# Editing an antibody Fv against a DUF6968 family protein

The target is a DUF6968 family protein from Pseudomonadota.

Target sequence: MPSQIFAAERIWFAVAPDGTEHEVVVAIGPPTKAERGEWRSVASVGCLETATHSIAGIDSWQAIELAMRFSARRIGHFAEIGWRFYWERGGELATAQDLACVS

Starting Fv, numbered sequentially along each chain: VH: EVQLVESGGGLVQPGGSLRLSCAASGFTLDIFVMHWVRQAPGKGLEWVGWIIAFIGSTDYADSVKGRFTISADTSKNTAYLQMNSLRAEDTAVYYCARDENPDNYWGQGTLVTVSS VL: DIQMTQSPSSLSASVGDRVTITCRASQDVRNYLAWYQQKPGKAPKLLIYSASNLASGVPSRFSGSGSGTDFTLTISSLQPEDFATYYCQQSDSTPLTFGQGTKVEIK

Computed backbone of the complex, before any changes:
Amino acid sequence: MPSQIFAAERIWFAVAPDGTEHEVVVAIGPPTKAERGEWRSVASVGCLETATHSIAGIDSWQAIELAMRFSARRIGHFAEIGWRFYWERGGELATAQDLACVS
Amino acid sequence: EVQLVESGGGLVQPGGSLRLSCAASGFTLDIFVMHWVRQAPGKGLEWVGWIIAFIGSTDYADSVKGRFTISADTSKNTAYLQMNSLRAEDTAVYYCARDENPDNYWGQGTLVTVSS
Amino acid sequence: DIQMTQSPSSLSASVGDRVTITCRASQDVRNYLAWYQQKPGKAPKLLIYSASNLASGVPSRFSGSGSGTDFTLTISSLQPEDFATYYCQQSDSTPLTFGQGTKVEIK
């Protein structure tokens, strides 16, 4: 039984600093209310990190918002260290701004 | 280079409190997921919790919820583990770790002994 | 909580042996499975992430396989520096959980 269903995702073509090519799936899970009353949305940056992360918010809106901000900030970090992200091979550059529309 | 140095361990009585520090160098910790993991003497590894400082998000293992608090002071590039209501079963070496593939960095740990 | 069960809990082996350690999750963790090596008095060291990918600087004699609930760490030809305790860890969901460990001893 898959325990993880994503509510939103972006699938990008990525080039690592060493020139190797990757598919990177940035994904956000539906917000759920946790046992202790906080809301949580799962954030994944695909193969760029070891784990998915269950992001806490005070409500379902904030959980999603913070998950998107986390994902955008992490992608920004990978761009700073030399990763390049594209909407598709040969296409437009994708950036952290595409994950969090409000800067 | 990237280094993590834990400090603040020591001997404390049951019911007492202690604050551990994880000083980071070689990177700015606020955008990384920073973990605390402990290991009781002669036992296996147990995840304690994590913090993502820039969004203020934390999570904890059930065994420590309500007693332990993870925080960060980004101006000092340091994460903290505040431990309250300590019990004998909290005796362990406490590690901090930074998660990022393919590199994963751990400190060398600090020992906390909870004993009368 | 997702329980991680390692097998065996310990083993004795000689240099040059092929060593296999298994890890079972109590529910599907997809490929969010890591393997760590730990020597006495030292912090754990990441060997394998995402079930099958080698971490930086890890020799190719280490390999990981599996997905879902059943995972395997293999050391193709055991070396003297490989005598240590090995842990699997799931990172699909919190609380993150480790297996109980497998101690690999000489002889």

Every structure and effect described here comes from computational prediction, and none has been measured.

## Step 1: VH S57D

VH Ser57, in CDR-H2, hydrogen-bonds to the backbone of target Ala56. Swapped into the parent sequence (the best design so far), S57D is predicted to impair binding severely. No reliable complex emerges, but a charged carboxylate is probably a poor substitute for a small hydroxyl against backbone.

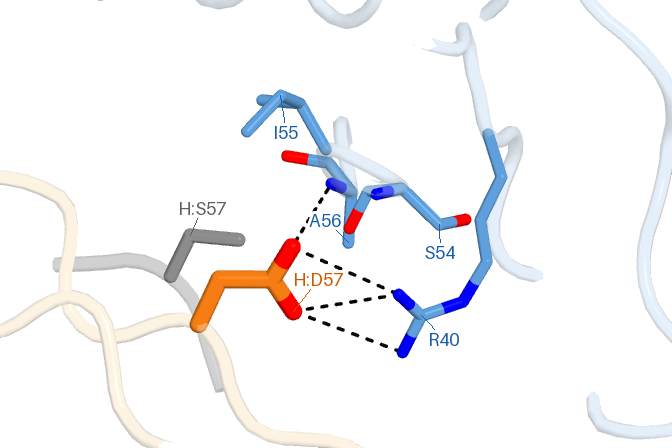
VH S57D near target Ser54, Ile55 and Ala56, with the old side chain gray, the new one orange and target residues blue. Dashes in these pictures mark polar contacts in a single prediction; the text follows the consensus of the predictions, so the two can differ.

## Step 2: VH F54Q

VH Phe54, also in CDR-H2, lies against Arg69, Phe70 and Arg73 on a target helix. The predicted change for F54Q is a large decrease in binding. The variant's placement is uncertain; polar glutamine likely cannot replace a flat ring against phenylalanine and the arginine stems.

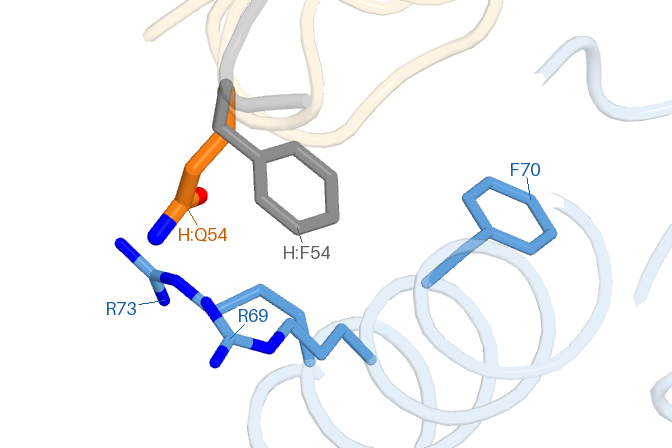
VH F54Q, overlaid on the parent's pose, with target Arg69, Phe70 and Arg73.

## Step 3: VH N101P

In CDR-H3, VH Asn101 rests on the target's Leu48–Thr50 loop, hydrogen-bonding to Thr50 and the Glu49 backbone. In this binder, N101P leaves predicted binding about the same. Proline loses those bonds but still touches Glu49 and Thr50, and new packing by VH Glu100 and VL Tyr49 may compensate. Asparagine stays.

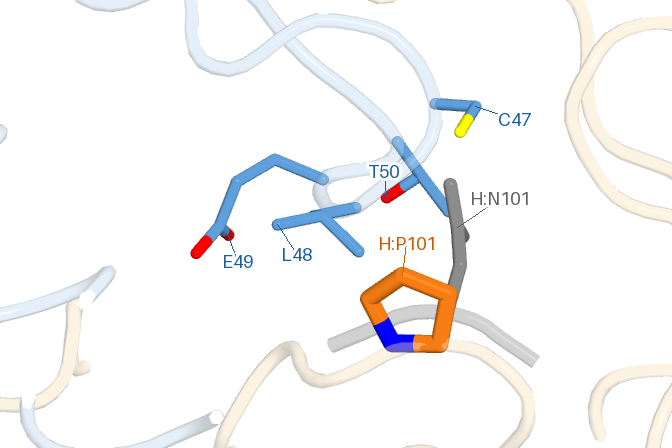
VH N101P beside target residues Cys47 to Thr50.

## Step 4: VL S91T

VL Ser91, in CDR-L3, touches target Ala51 and hydrogen-bonds to the Thr50 backbone. Placed in the parent sequence, S91T boosts predicted binding and is carried forward. Threonine keeps these contacts, packs against Thr50 and pairs backbones with target Thr52, while CDR-L1 gains bonds to target Ser3 and Gln4. The extra methyl probably steadies the loop without sacrificing the hydroxyl.

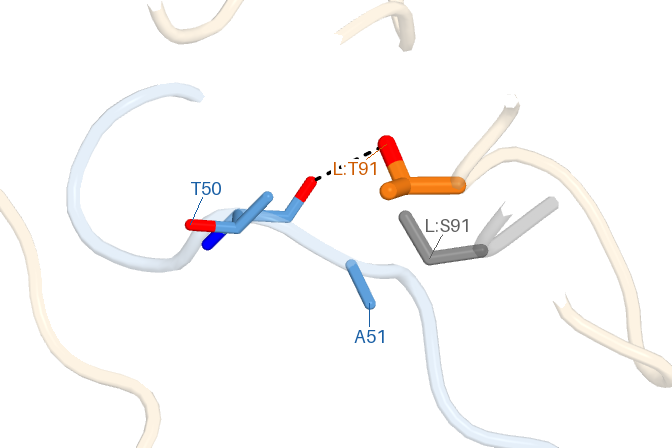
VL S91T with target Thr50 and Ala51.

## Step 5: VH V33H

VH Val33, in CDR-H1, sits against target His53 and Phe70. For V33H, the computed effect is a steep drop in binding. The model finds no convincing pose, perhaps because a larger, polar ring does not fit this space.

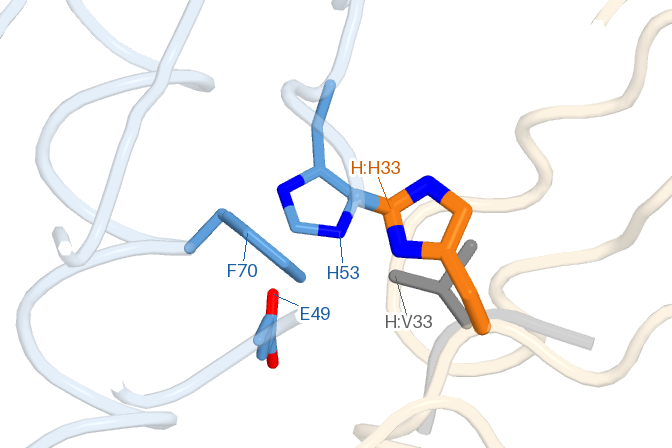
VH V33H with target Glu49, His53 and Phe70.

## Step 6: VH N101W

VH Asn101 now hydrogen-bonds along the target backbone from Cys47 to Glu49, as well as to Thr50. In this binder, N101W reduces predicted binding. Tryptophan contacts target Leu48, Phe78 and Trp83 but loses those bonds, and VH Asp99 lets go of the Thr50 backbone. The hydrophobic gain apparently does not repay the polar loss.

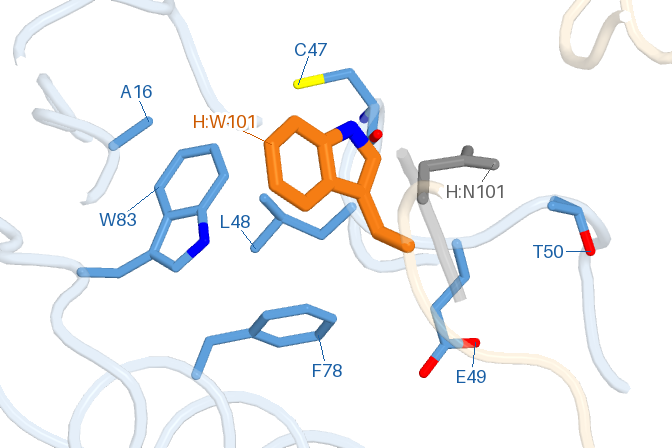
VH N101W with target Cys47 to Thr50, Phe78 and Trp83.

## Step 7: VH I31F

In CDR-H1, VH Ile31 leans on target Arg73 and His77, and its backbone hydrogen-bonds to Arg74. Introduced into the parent sequence, I31F is expected to weaken binding greatly. There is no trustworthy pose to inspect, though the rigid ring may be too bulky against the helix.

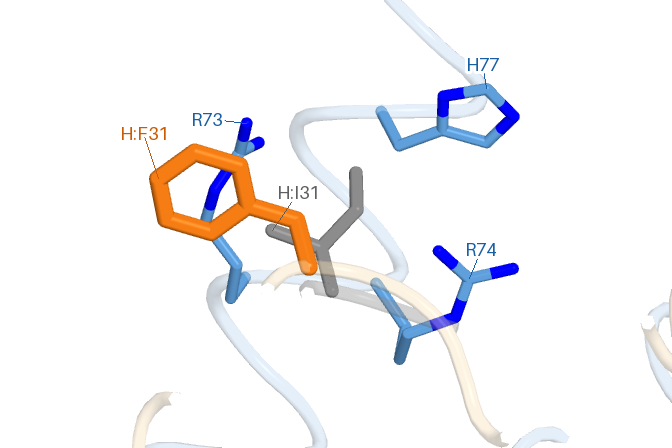
VH I31F with target Arg73, Arg74 and His77.

## Step 8: VH F54L

In the current parent sequence, VH Phe54 covers target Phe70 and Arg73. The predicted result of F54L is a large loss of binding. Leucine keeps only Arg73, and VL contacts with target Ser3 and Gln4 also disappear. Together with F54Q, this suggests that the site needs an aromatic ring, beyond mere hydrophobicity.

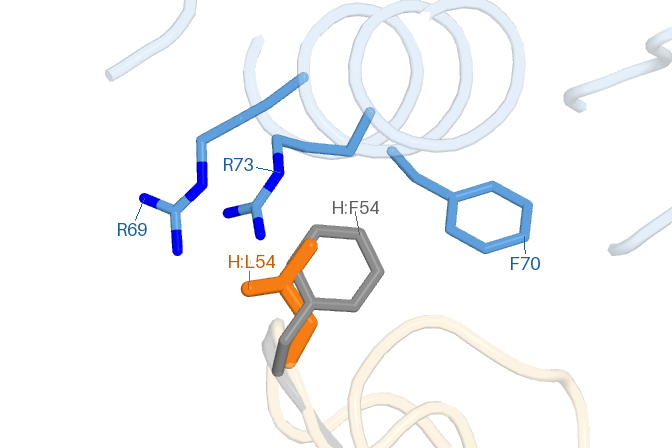
VH F54L with target Arg69, Phe70 and Arg73.

## Step 9: VH T58D

VH Thr58, in CDR-H2, hydrogen-bonds through its backbone to target Arg40. In this binder, T58D does not appreciably alter predicted binding. Aspartate keeps that bond and forms no salt bridge, so the side chain seems to matter little. Threonine is retained.

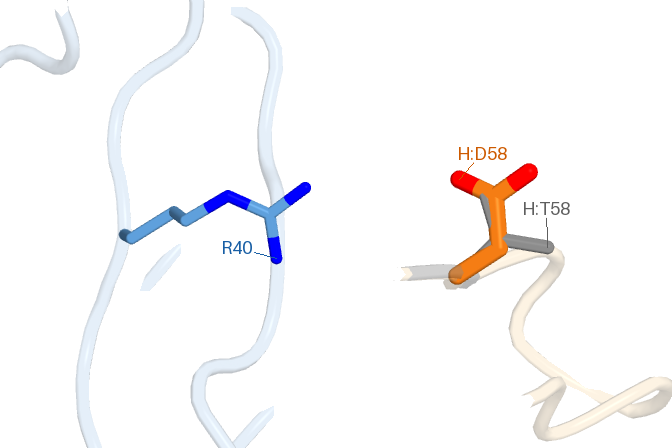
VH T58D beside target Arg40.

## Step 10: VL D92Y

VL Asp92, in CDR-L3, hydrogen-bonds to target Ser3, touches Gln4, and bonds through its backbone to Gln4 and Thr52. Swapped into the parent sequence, D92Y improves predicted binding and is kept. Tyrosine preserves the Thr52 bond and settles against target Ile5. That nonpolar contact seems to outweigh the bonds to Ser3 and Gln4 lost here and in CDR-L1.

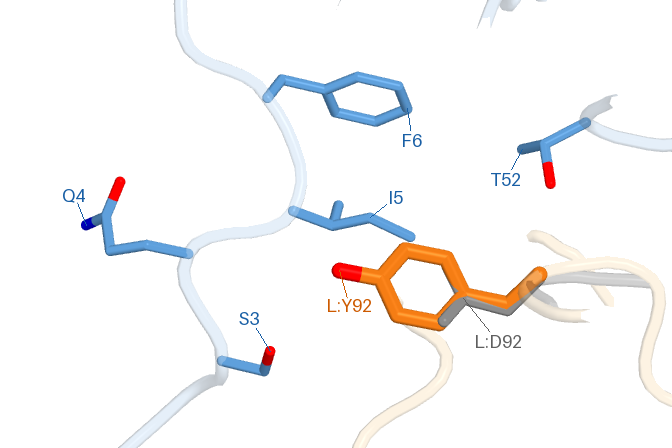
VL D92Y with target Ser3 to Phe6 and Thr52.

## Step 11: VH N101P

The parent sequence now carries VL S91T+D92Y, and VH Asn101 still bonds along the target's Cys47–Thr50 loop. This time, the computed change for N101P is a sharp decrease in binding. Proline again touches only Glu49 and Thr50, and VH Asp99 loses its bond to the Thr50 backbone. Asparagine makes a fuller network here than in step 3, so proline, which cannot donate hydrogen bonds, probably forfeits more.

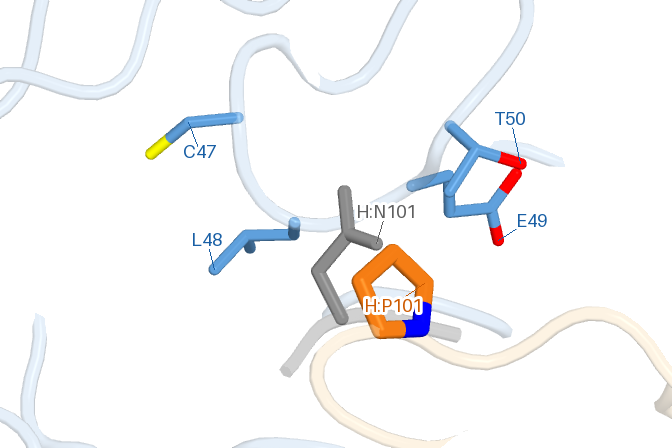
VH N101P with target Cys47, Leu48, Glu49 and Thr50.

## Step 12: VL Y92E

VL Tyr92 rests on target Ile5, with its backbone bonded to Thr52. In this binder, Y92E lowers predicted binding. Glutamate keeps the backbone bond but loses Ile5, supporting the inference that a ring suits this spot better than either acid.

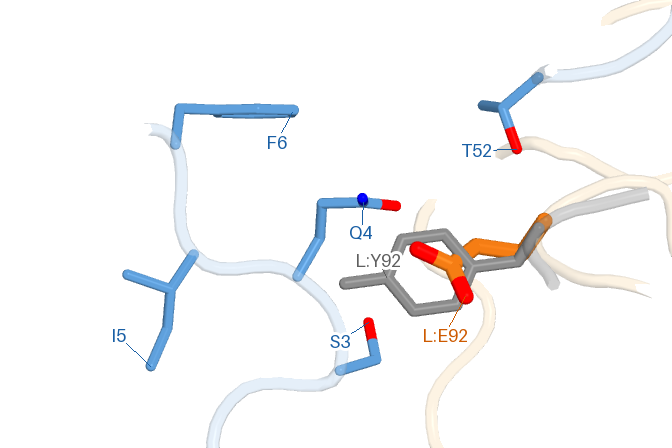
VL Y92E with target Ser3 to Phe6 and Thr52.

## Step 13: VL V29Y

VL Val29, in CDR-L1, has no consistent contact with the target. Added to the parent sequence, V29Y leaves expected binding essentially unchanged. Tyrosine does not engage the target either, which likely explains the result, and valine stays.

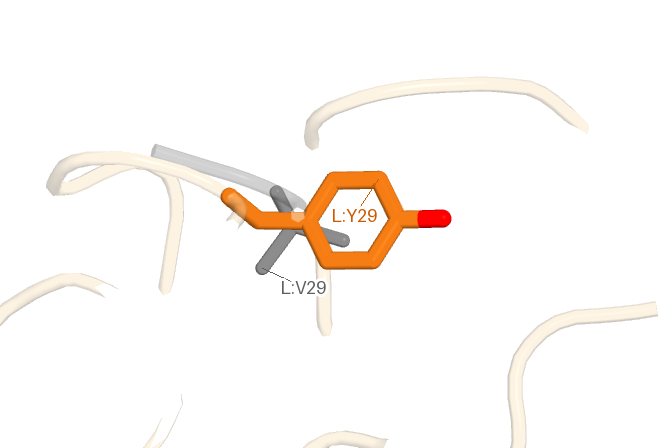
VL V29Y, with no target residue close enough to draw.

## Step 14: VL P95A

VL Pro95, in CDR-L3, makes no lasting target contact. The predicted change for P95A is an increase in binding, and the edit is carried forward. Alanine also stays clear of the target, but VL Leu96 now meets target Ala51 and VH His35 hydrogen-bonds to target His53. The benefit looks indirect, perhaps because the loop can settle differently without proline.

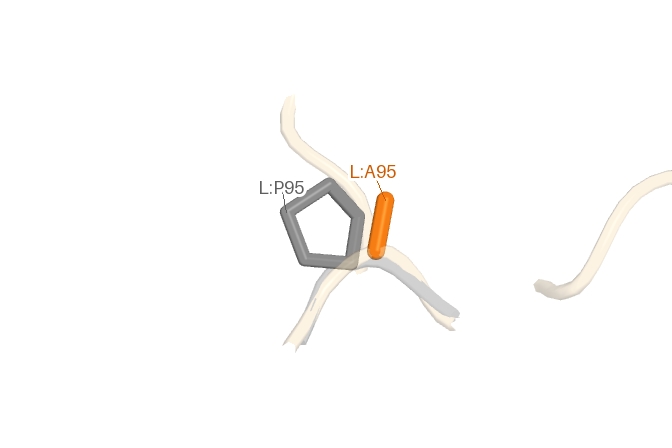
VL P95A, with no target residue near enough to show.

## Step 15: VH V33P

VH Val33 still contacts target His53 and Phe70. In this binder, V33P strengthens predicted binding and is adopted. Proline keeps both partners and adds target Glu49 and Arg74. VH Asp99 trades a hydrogen bond to target Thr50 for a backbone bond to Arg74, and VL Tyr92 bonds to the target's Ser3 backbone. A compact, nonpolar ring probably fits where histidine does not, and may stiffen CDR-H1.

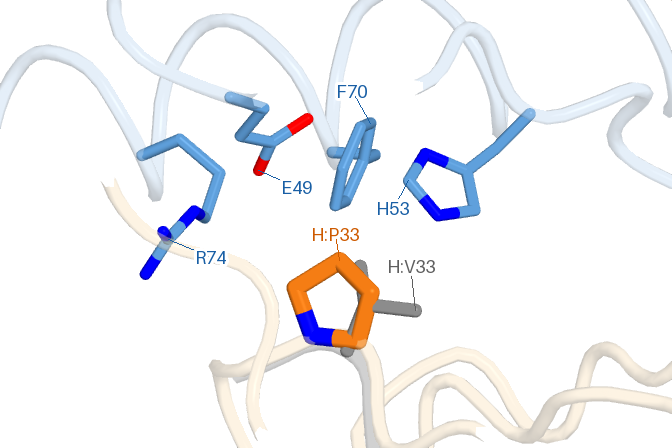
VH V33P with target Glu49, His53, Phe70 and Arg74.

## The resulting design

The best design combines VH V33P with VL S91T+D92Y+P95A. It has a confidently modelled interface and is predicted to bind far better than the starting Fv.

Final sequence: VH: EVQLVESGGGLVQPGGSLRLSCAASGFTLDIFPMHWVRQAPGKGLEWVGWIIAFIGSTDYADSVKGRFTISADTSKNTAYLQMNSLRAEDTAVYYCARDENPDNYWGQGTLVTVSS VL: DIQMTQSPSSLSASVGDRVTITCRASQDVRNYLAWYQQKPGKAPKLLIYSASNLASGVPSRFSGSGSGTDFTLTISSLQPEDFATYYCQQTYSTALTFGQGTKVEIK

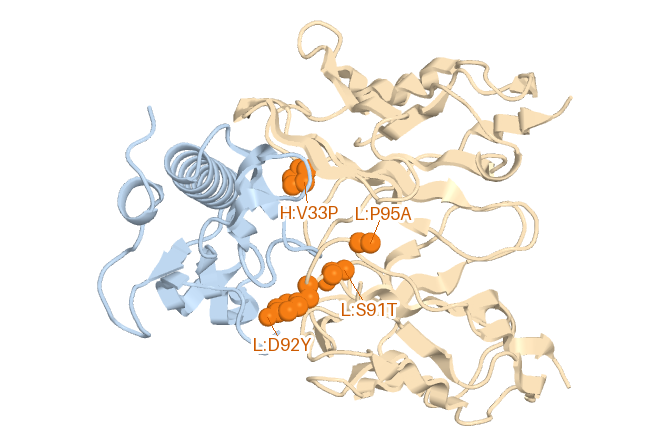
The final complex, with the target pale blue, the binder pale orange and side chains that differ from the start as orange spheres.

## What this target wants from a binder

Against the target helix spanning Arg69 to His77, the predictions favor closely fitted nonpolar side chains: aromatic phenylalanine at VH 54, isoleucine at VH 31 and compact proline at VH 33. The salt bridges from VH Glu100 to target Arg74 and VH Asp59 to target Arg40 persist, though no edit tests them.

Along the target's Cys47–Ala56 stretch, they favor small, neutral hydrogen-bonding residues: asparagine at VH 101, serine at VH 57 and threonine at VL 91. Nearby in CDR-L3, tyrosine at VL 92 covers target Ile5, and alanine at VL 95 appears to help neighboring contacts form.

The predictions argue against acids at VH 57 or VL 92, bulky rings at VH 31, 33 or 101, and giving up the ring at VH 54. The edits tried at VH 58 and VL 29 offer little. Proline at VH 101 is best avoided too, since it is tolerated in the starting design but costly once the surrounding contacts have changed.